Side-chain swaps in a nanobody against a bacterial antitoxin

Target, a bacterial antitoxin or one domain of it: MTTWRRKSKGDARALIGELKDNLYYLDMVAEDGVPLATVVSKLSIDEYKRLRNAGYAFDALKRQKIADYESLKGTDLSSWAGKSTEELIDSIFDKLNMLKIKFPHVAESDKYRWNVRVENIRKRIWLLLKHVGA

Starting nanobody: QVQLVESGGGLVQAGGSLRLSCAASGFTDSPFYMAWYRQAPGKEREWVAAINTLIRVTKYADSVKGRFTISRDNAKNTVYLQMNSLKPEDTAVYYCYVRSFSSYWGQGTQVTVSA

Co-folded model of the target and the binder:
């Protein structure tokens, strides 16, 4: 597997690159049958944390609110219509962080629904990338 | 309404080739993920190959790498599976899988590879 390292020319590109790299690994789990345990450490929130700590305005990626896309109707994502770019980015990285923190400790407990958690993150990344035109 | 129309299956001798097509229509947005799965009688459905158009990645199951090629015609929302150097163990019903915010499956097309 080869993931091209992105040259950072701007904060927006670095963040989008991190989202796409995370999606690559989450797709391995959801679609390719790769165990979550083998990729969870590869999931990254570092560019997000750097930008959040620097006071980056995430709405600069797209100032318009998330559209009421026809394809969202009847899905659990329909509630995102009218929310901001920043709210969606924060939701994605909150879920990624919780996955990274909890998986090593909860993987030994029984009935945690990791497939659902992975899917929720993937869907939100897809919506963000569609929204910002990436 | 979403429709997936698969074609290109058939009977072929080992070593031969087939090209499967899946035409996707009725989507209000372009799909993000298009894939082929297959299922042999008495076995679990298995993933074969995929394209993720958002991150521009193609992937293959180890059992088909180097023999199968997945491709897409973006203008037509059609995905193809070129299957070369076919083996009897490739015999299965092949299913198109298309993902937007919802998941859709085709009806399947039979591929039979005789020894």
């Amino acid at each position: 597997m080869t993931t091209w390292r992105r040259k950072s020319k701007g904060d927006a590109r670095a963040l989008i690159g991190e989202l796409k790299d995370n999606l690559y690994y989450l797709d391995m789990v959801a679609e390719d049958g790769v165990p979550l345990a083998t990729v969870v450490s590869k999931l990254s929130i570092d560019e997000y944390k750097r930008l959040r700590n620097a006071g980056y305005a995430f709405d600069a990626l797209k100032r318009q609110k998330i559209a009421d896309y026809e394809s969202l109707k009847g899905t659990d994502l329909s509630s995102w219509a009218g929310k901001s770019t920043e709210e969606l980015i924060d939701s994605i990285f909150d879920k990624l962080n919780m996955l990274k923190i909890k998986f090593p400790h909860v993987a030994e407990s029984d009935k945690y629904r990791w497939n659902v958690r992975v899917e929720n993150i993937r869907k939100r990344i897809w919506l963000l990338l569609k929204h910002v035109g990436a | 309404q979403v429709q997936l129309v698969e074609s290109g299956g058939g009977l072929v001798q080992a070593g031969g080739s087939l090209r499967l097509s899946c035409a996707a229509s009725g989507f209000t947005d372009s799909p993000f993920y298009m894939a082929w799965y297959r299922q042999a009688p008495g076995k679990e459905r298995e993933w074969v190959a995929a394209i993720n158009t958002l991150i521009r990645v193609t992937k293959y199951a180890d059992s088909v790498k180097g023999r199968f090629t997945i491709s897409r015609d973006n203008a037509k929302n059609t995905v193809y599976l070129q299957m070369n150097s076919l083996k009897p163990e490739d015999t299965a019903v092949y299913y198109c899988y298309v993902r937007s915010f919802s998941s859709y499956w085709g009806q399947g097309t039979q591929v039979t590879v005789s020894a």

The site was mostly helical. On the target, one stretch ran from K20 to D32 and included the acids D27, E31 and D32, while a neighbouring helix offered W126, L127 and L129 among charged residues. E70, S71, L72, T75 and L77 bordered it. Residues are numbered sequentially along each chain, not by an antibody scheme. All structures and outcomes here were computed, and none was measured. Each variant was made from, and compared with, the best design so far, called the baseline.

The first variant was D29H+Y97R+F101M. Binder D29 had paired with target K130 and hydrogen-bonded to S71, binder Y97 had grazed target E31, and binder F101 had nestled among target S71, L72, L77, W126, L127 and K130. Predicted binding was greatly reduced, and the model could not place the nanobody reliably. A salt bridge and a well-enclosed ring had been removed together, so no single swap could be blamed.

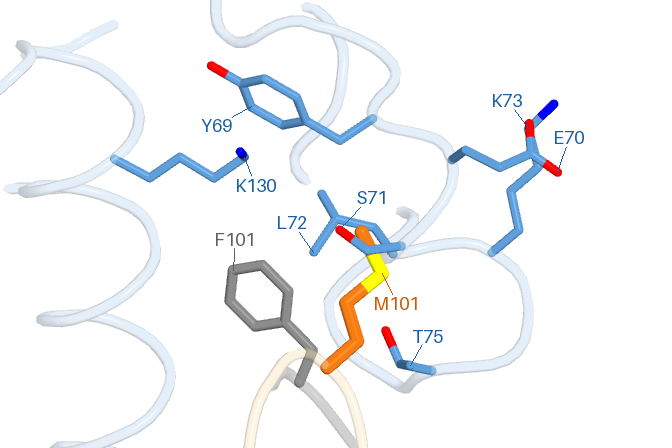
F101M near target S71, L72 and K130, with the variant laid onto the earlier pose, the old side chain gray, the new one orange and target residues blue. These views use one predicted model apiece and draw its polar contacts as dashes; a bond that most other predictions lack is treated as absent in the text.

In S30D+M34L+L54F, the first two positions had made no lasting contact, while L54 in CDR2 had rested on target W126 and L129. This was a better predicted binder and became the baseline. F54 kept those neighbours and also reached target L23 and K130, whereas D30 and L34 stayed off the target. The broader ring may have covered this greasy patch more fully, though indirect help from the other swaps could not be excluded.

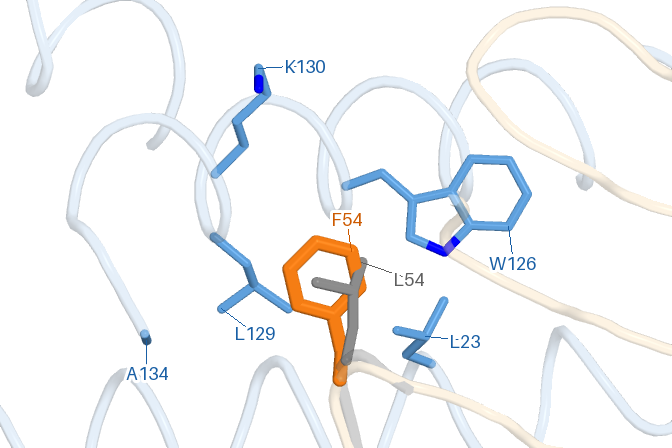
L54F beside target L23, W126, L129 and K130.

T28I+I55P changed a threonine that had brushed target E70 and S71 and an isoleucine that had lain against target K20 and Y24. The modelled interaction became much weaker. I28 found no stable partner and P55 kept only Y24. Binder D30 gained a salt bridge to target K130, but binder F54 left target W126 and binder Y37 lost its bond to target E31. Proline restricts the backbone and may have distorted CDR2.

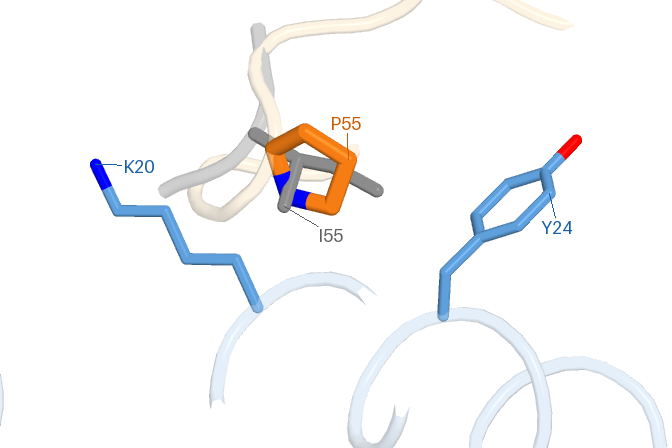
I55P with target K20 and Y24.

Next came T28E+N52H+F101M. Binder N52 had hydrogen-bonded to target D27, T28 had sat at the rim, and F101 had filled the hollow around target L72 and W126. By the model, this variant was less likely to bind. E28 stayed peripheral, H52 traded the D27 bond for one to target D32, and M101 reached target K123 but let go of S71, L127 and K130. Either the bulkier histidine or the loss of the flat ring could have been responsible.

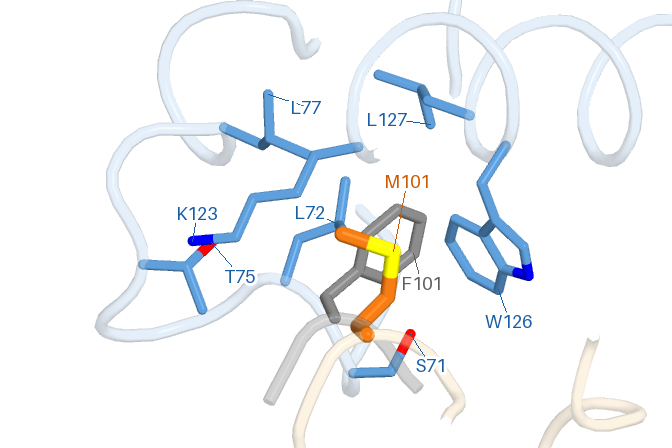
F101M among target L72, L77, K123 and W126.

S102R replaced a CDR3 serine that had only skimmed target T75. Predicted binding fell sharply, even though the arginine lay against T75 and bonded to the backbone of target K73. These contacts did not explain the loss, although a long cation may have been unwelcome on a lysine-rich surface.

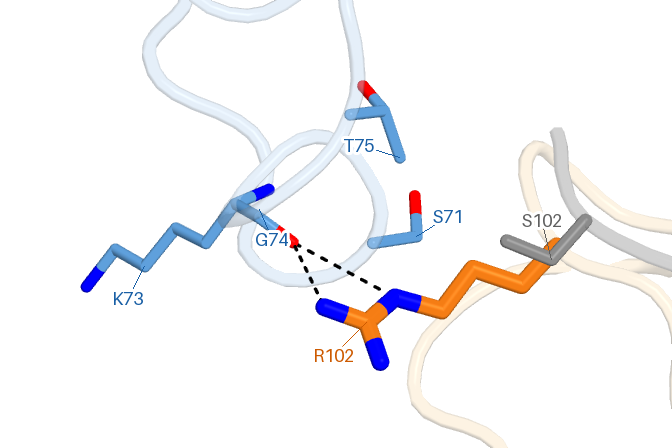
S102R near target K73 and T75.

T28Y+F54I altered the rim threonine and the ring that had covered target L23, W126, L129 and K130. Predicted binding was essentially unchanged, and the baseline stood. Y28 settled against target E70 and S71, while I54 shifted to target K20 and L23. A gain at one position may have offset a loss at the other, or neither may have mattered much.

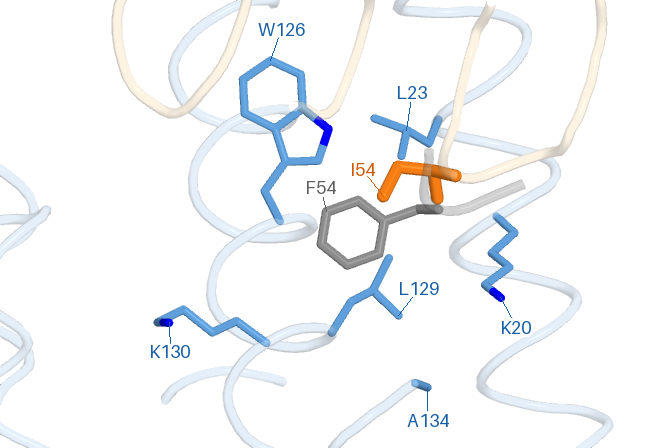
F54I with target K20, L23, W126 and L129.

Y97D changed a tyrosine that, in this baseline, leaned on target E31 and hydrogen-bonded to it. The result was a far poorer predicted binder, with no dependable pose. The swap probably removed a useful hydrogen-bond donor and put a negative charge beside the glutamate.

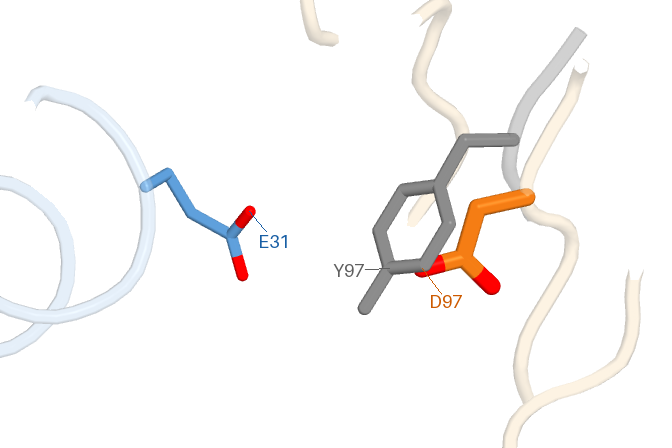
Y97D and target E31.

In S100N, the original CDR3 serine had been in faint contact with target W126. The modelled interaction grew stronger, and the swap was carried forward. N100 rested against target S71, and neighbouring binder R99 gained a salt bridge to target E31. The slightly longer polar side chain may have seated the loop better.

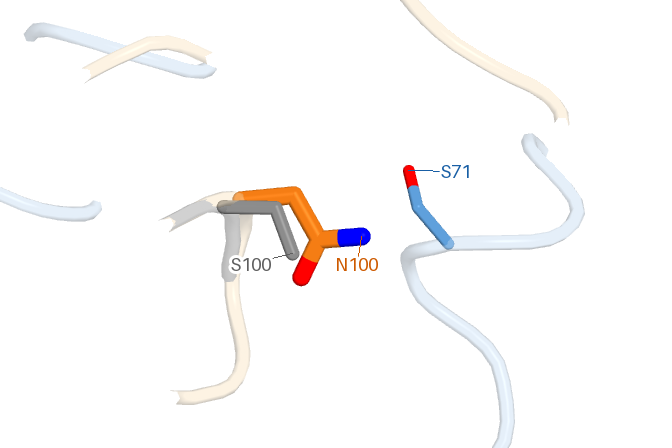
S100N beside target S71.

N52A+F54L+R99E involved the asparagine bonded to target D27, the ring on target W126, L129 and K130, and an arginine that had bridged target E31 and E119 while lying on W126. Predicted binding was much reduced, and the nanobody adopted a different pose. E99 now paired with target K130 and bonded to S71, while A52 and L54 touched W126. Reversing a charge between two acids plausibly drove the move, though the swap was not tested alone.

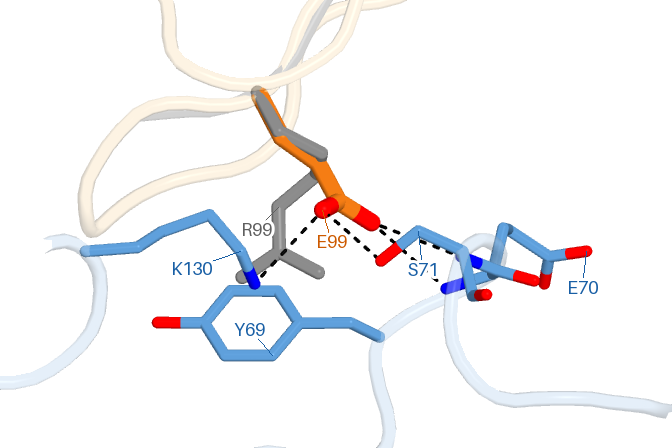
R99E near target Y69, E70, S71 and K130, with the old binder laid onto the new pose.

F54L+S102G restored the starting leucine in place of the ring on target W126, L129 and K130, and removed the side chain that had grazed target T75. The model rated this variant far less likely to bind. L54 held W126 and L129 but not K130, and G102 made no lasting contact. Such small changes hardly accounted for so large a drop, but glycine may have loosened CDR3.

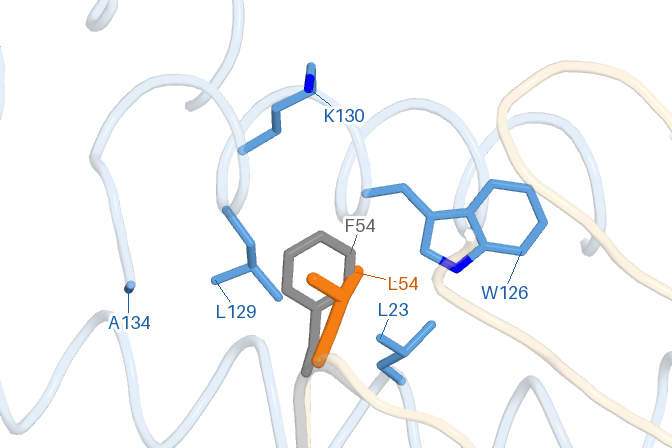
F54L beside target W126, L129 and K130.

N52S+V57I changed two CDR2 residues, the asparagine bonded to target D27 and a valine resting on target Y24. Predicted binding improved, making this the new baseline. S52 kept the D27 bond and I57 stayed on Y24, while binder I55 lost touch with target K20. The contacts did not explain the gain, though serine may have supplied the same bond with less crowding.

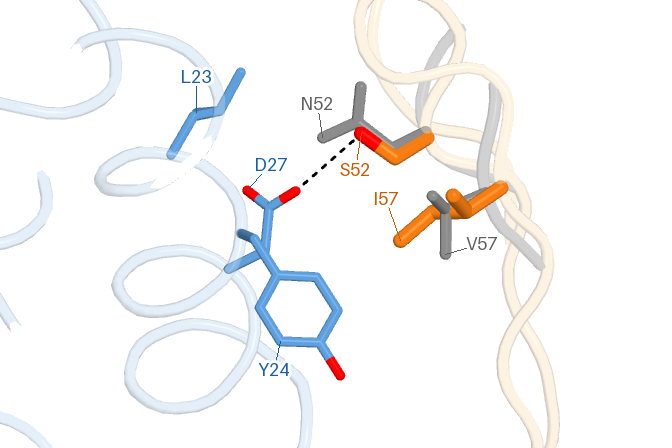
N52S and V57I with target Y24 and D27.

Y33Q replaced a CDR1 ring that had lain across target D27 and E31 and hydrogen-bonded to target D32. The modelled interaction weakened greatly. Q33 bonded to E31 but reached neither of the other acids, and binder Y97 lost its hold on E31, as Y37 did on that residue's backbone. The tyrosine apparently organised a polar network that a flexible amide could not maintain.

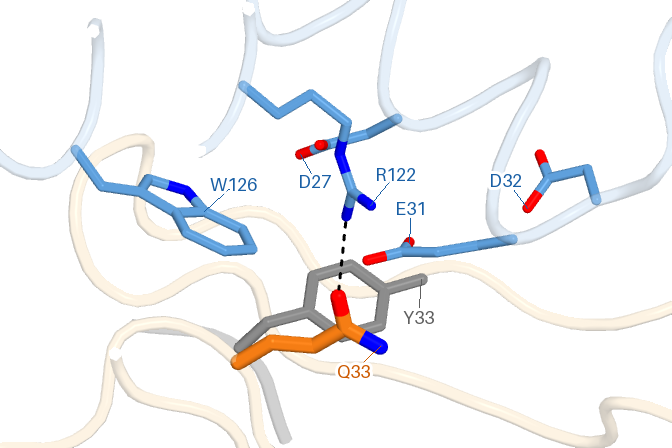
Y33Q among target D27, E31 and D32.

R99Y exchanged the arginine that had paired with target E31 and E119 and lain on W126, close to the like charge of target R122. This made a much poorer predicted binder. Tyrosine kept W126 and hydrogen-bonded to E119, but the salt bridges were gone, and binder N100 left target S71. Pairing with the acids seemed to be worth more than any relief from repulsion.

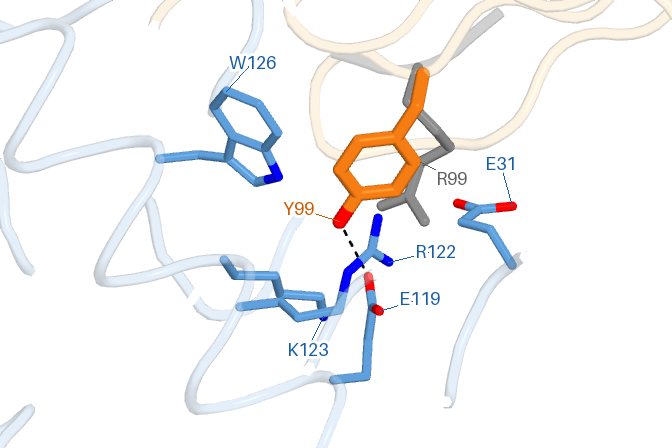
R99Y with target E31, E119, R122 and W126.

In F32W+S52H+I55V, binder F32 had touched target W126 and K130, S52 had bonded to target D27, and I55 had lain on target L23 and Y24. Predicted binding dropped steeply. W32 exchanged K130 for target K123, V55 exchanged L23 for target K20, and H52 again bonded to target D32 instead of D27. Binder Y33, Y37 and W47 all lost contacts along the acidic stretch, suggesting that added bulk had disturbed it.

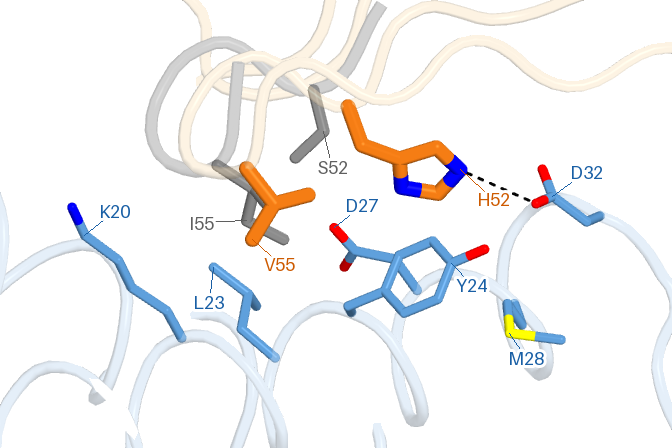
I55V and S52H near target L23, Y24, D27 and D32.

I55V+I57P+F101Q changed both isoleucines on target Y24 and the ring enclosed by target L72, L77, W126 and L127. By the model, binding became far less likely, and no trustworthy pose emerged. A polar amide in an oily hollow and a proline in CDR2 were both plausible causes.

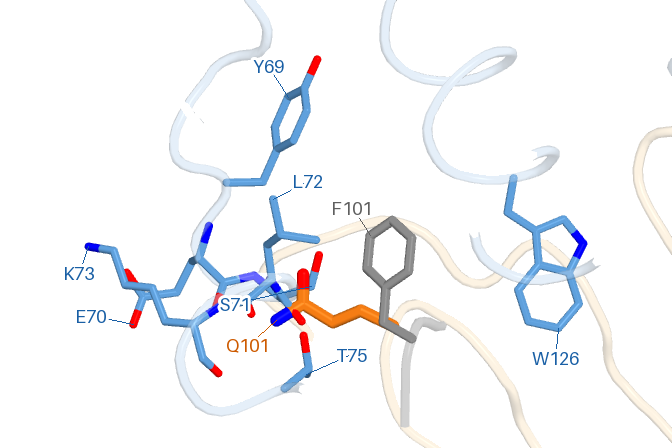
F101Q near target S71, L72 and W126, with the variant laid onto the earlier pose.

I57L rearranged the branching of a side chain that had rested on target Y24. Predicted binding stayed about the same, and the baseline was kept. Leucine touched the same ring, so the exact shape seemed unimportant.

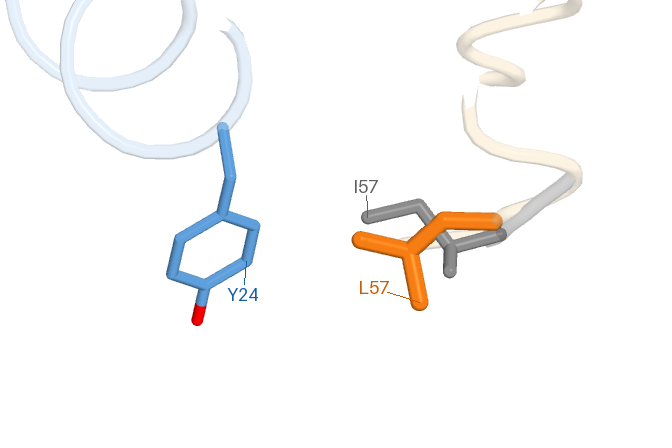
I57L beside target Y24.

I57D put an acid in place of that same isoleucine on target Y24. The modelled interaction was about as strong as before, and the swap was not kept. Aspartate scarcely reached the ring, implying that this contact contributed little. In hindsight, that pointed to N52S as the likelier source of the earlier paired gain.

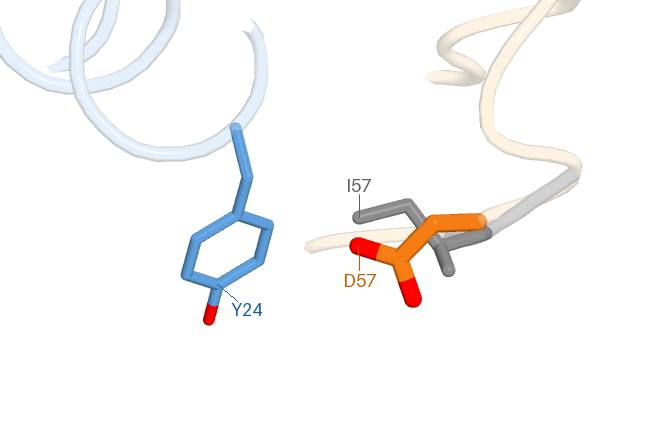
I57D beside target Y24.

The best design carried S30D+M34L+N52S+L54F+V57I+S100N. It was a far better predicted binder than the start, with a confidently modelled interface.

Final nanobody: QVQLVESGGGLVQAGGSLRLSCAASGFTDDPFYLAWYRQAPGKEREWVAAISTFIRITKYADSVKGRFTISRDNAKNTVYLQMNSLKPEDTAVYYCYVRNFSSYWGQGTQVTVSA

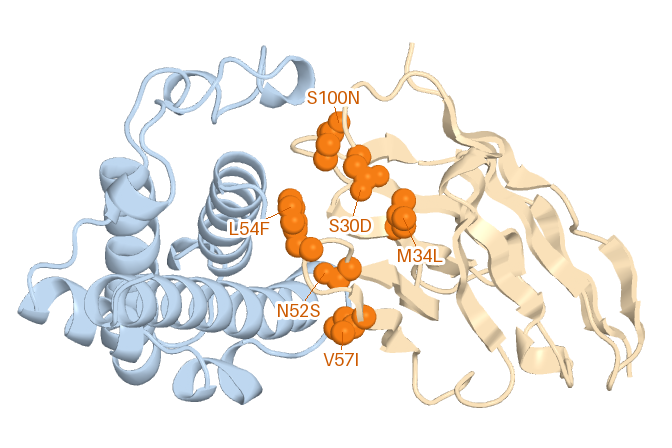
The final complex, with the target pale blue, the binder pale orange and side chains that differ from the start as orange spheres.

The predictions favoured a binder that met the target's acids with hydrogen-bond donors and a positive charge. Single swaps gave the clearest evidence, supporting binder Y33 and Y97 around target E31, R99 between target E31 and E119, and N100 against target S71. Framework residues Y37 and W47, along with K59 in CDR2, completed the contacts to target E31 and D32. A small donor at binder position 52 appeared to suit target D27, and binder D29 paired with target K130.

Around target W126, the predictions favoured hydrophobic cover from binder F32, F54 and F101, with I55 on target L23 and Y24, although that evidence came from combined swaps. Every variant that replaced F101 was a poorer predicted binder, whereas isoleucine at 54 was tolerated alongside T28Y, and position 57 accepted even an acid. The model disfavoured an acid at 97, loss of the charge at 99, glutamine at 33 and arginine at 102. Less certainly, it also argued against histidine at 52, proline in CDR2 and glycine at 102.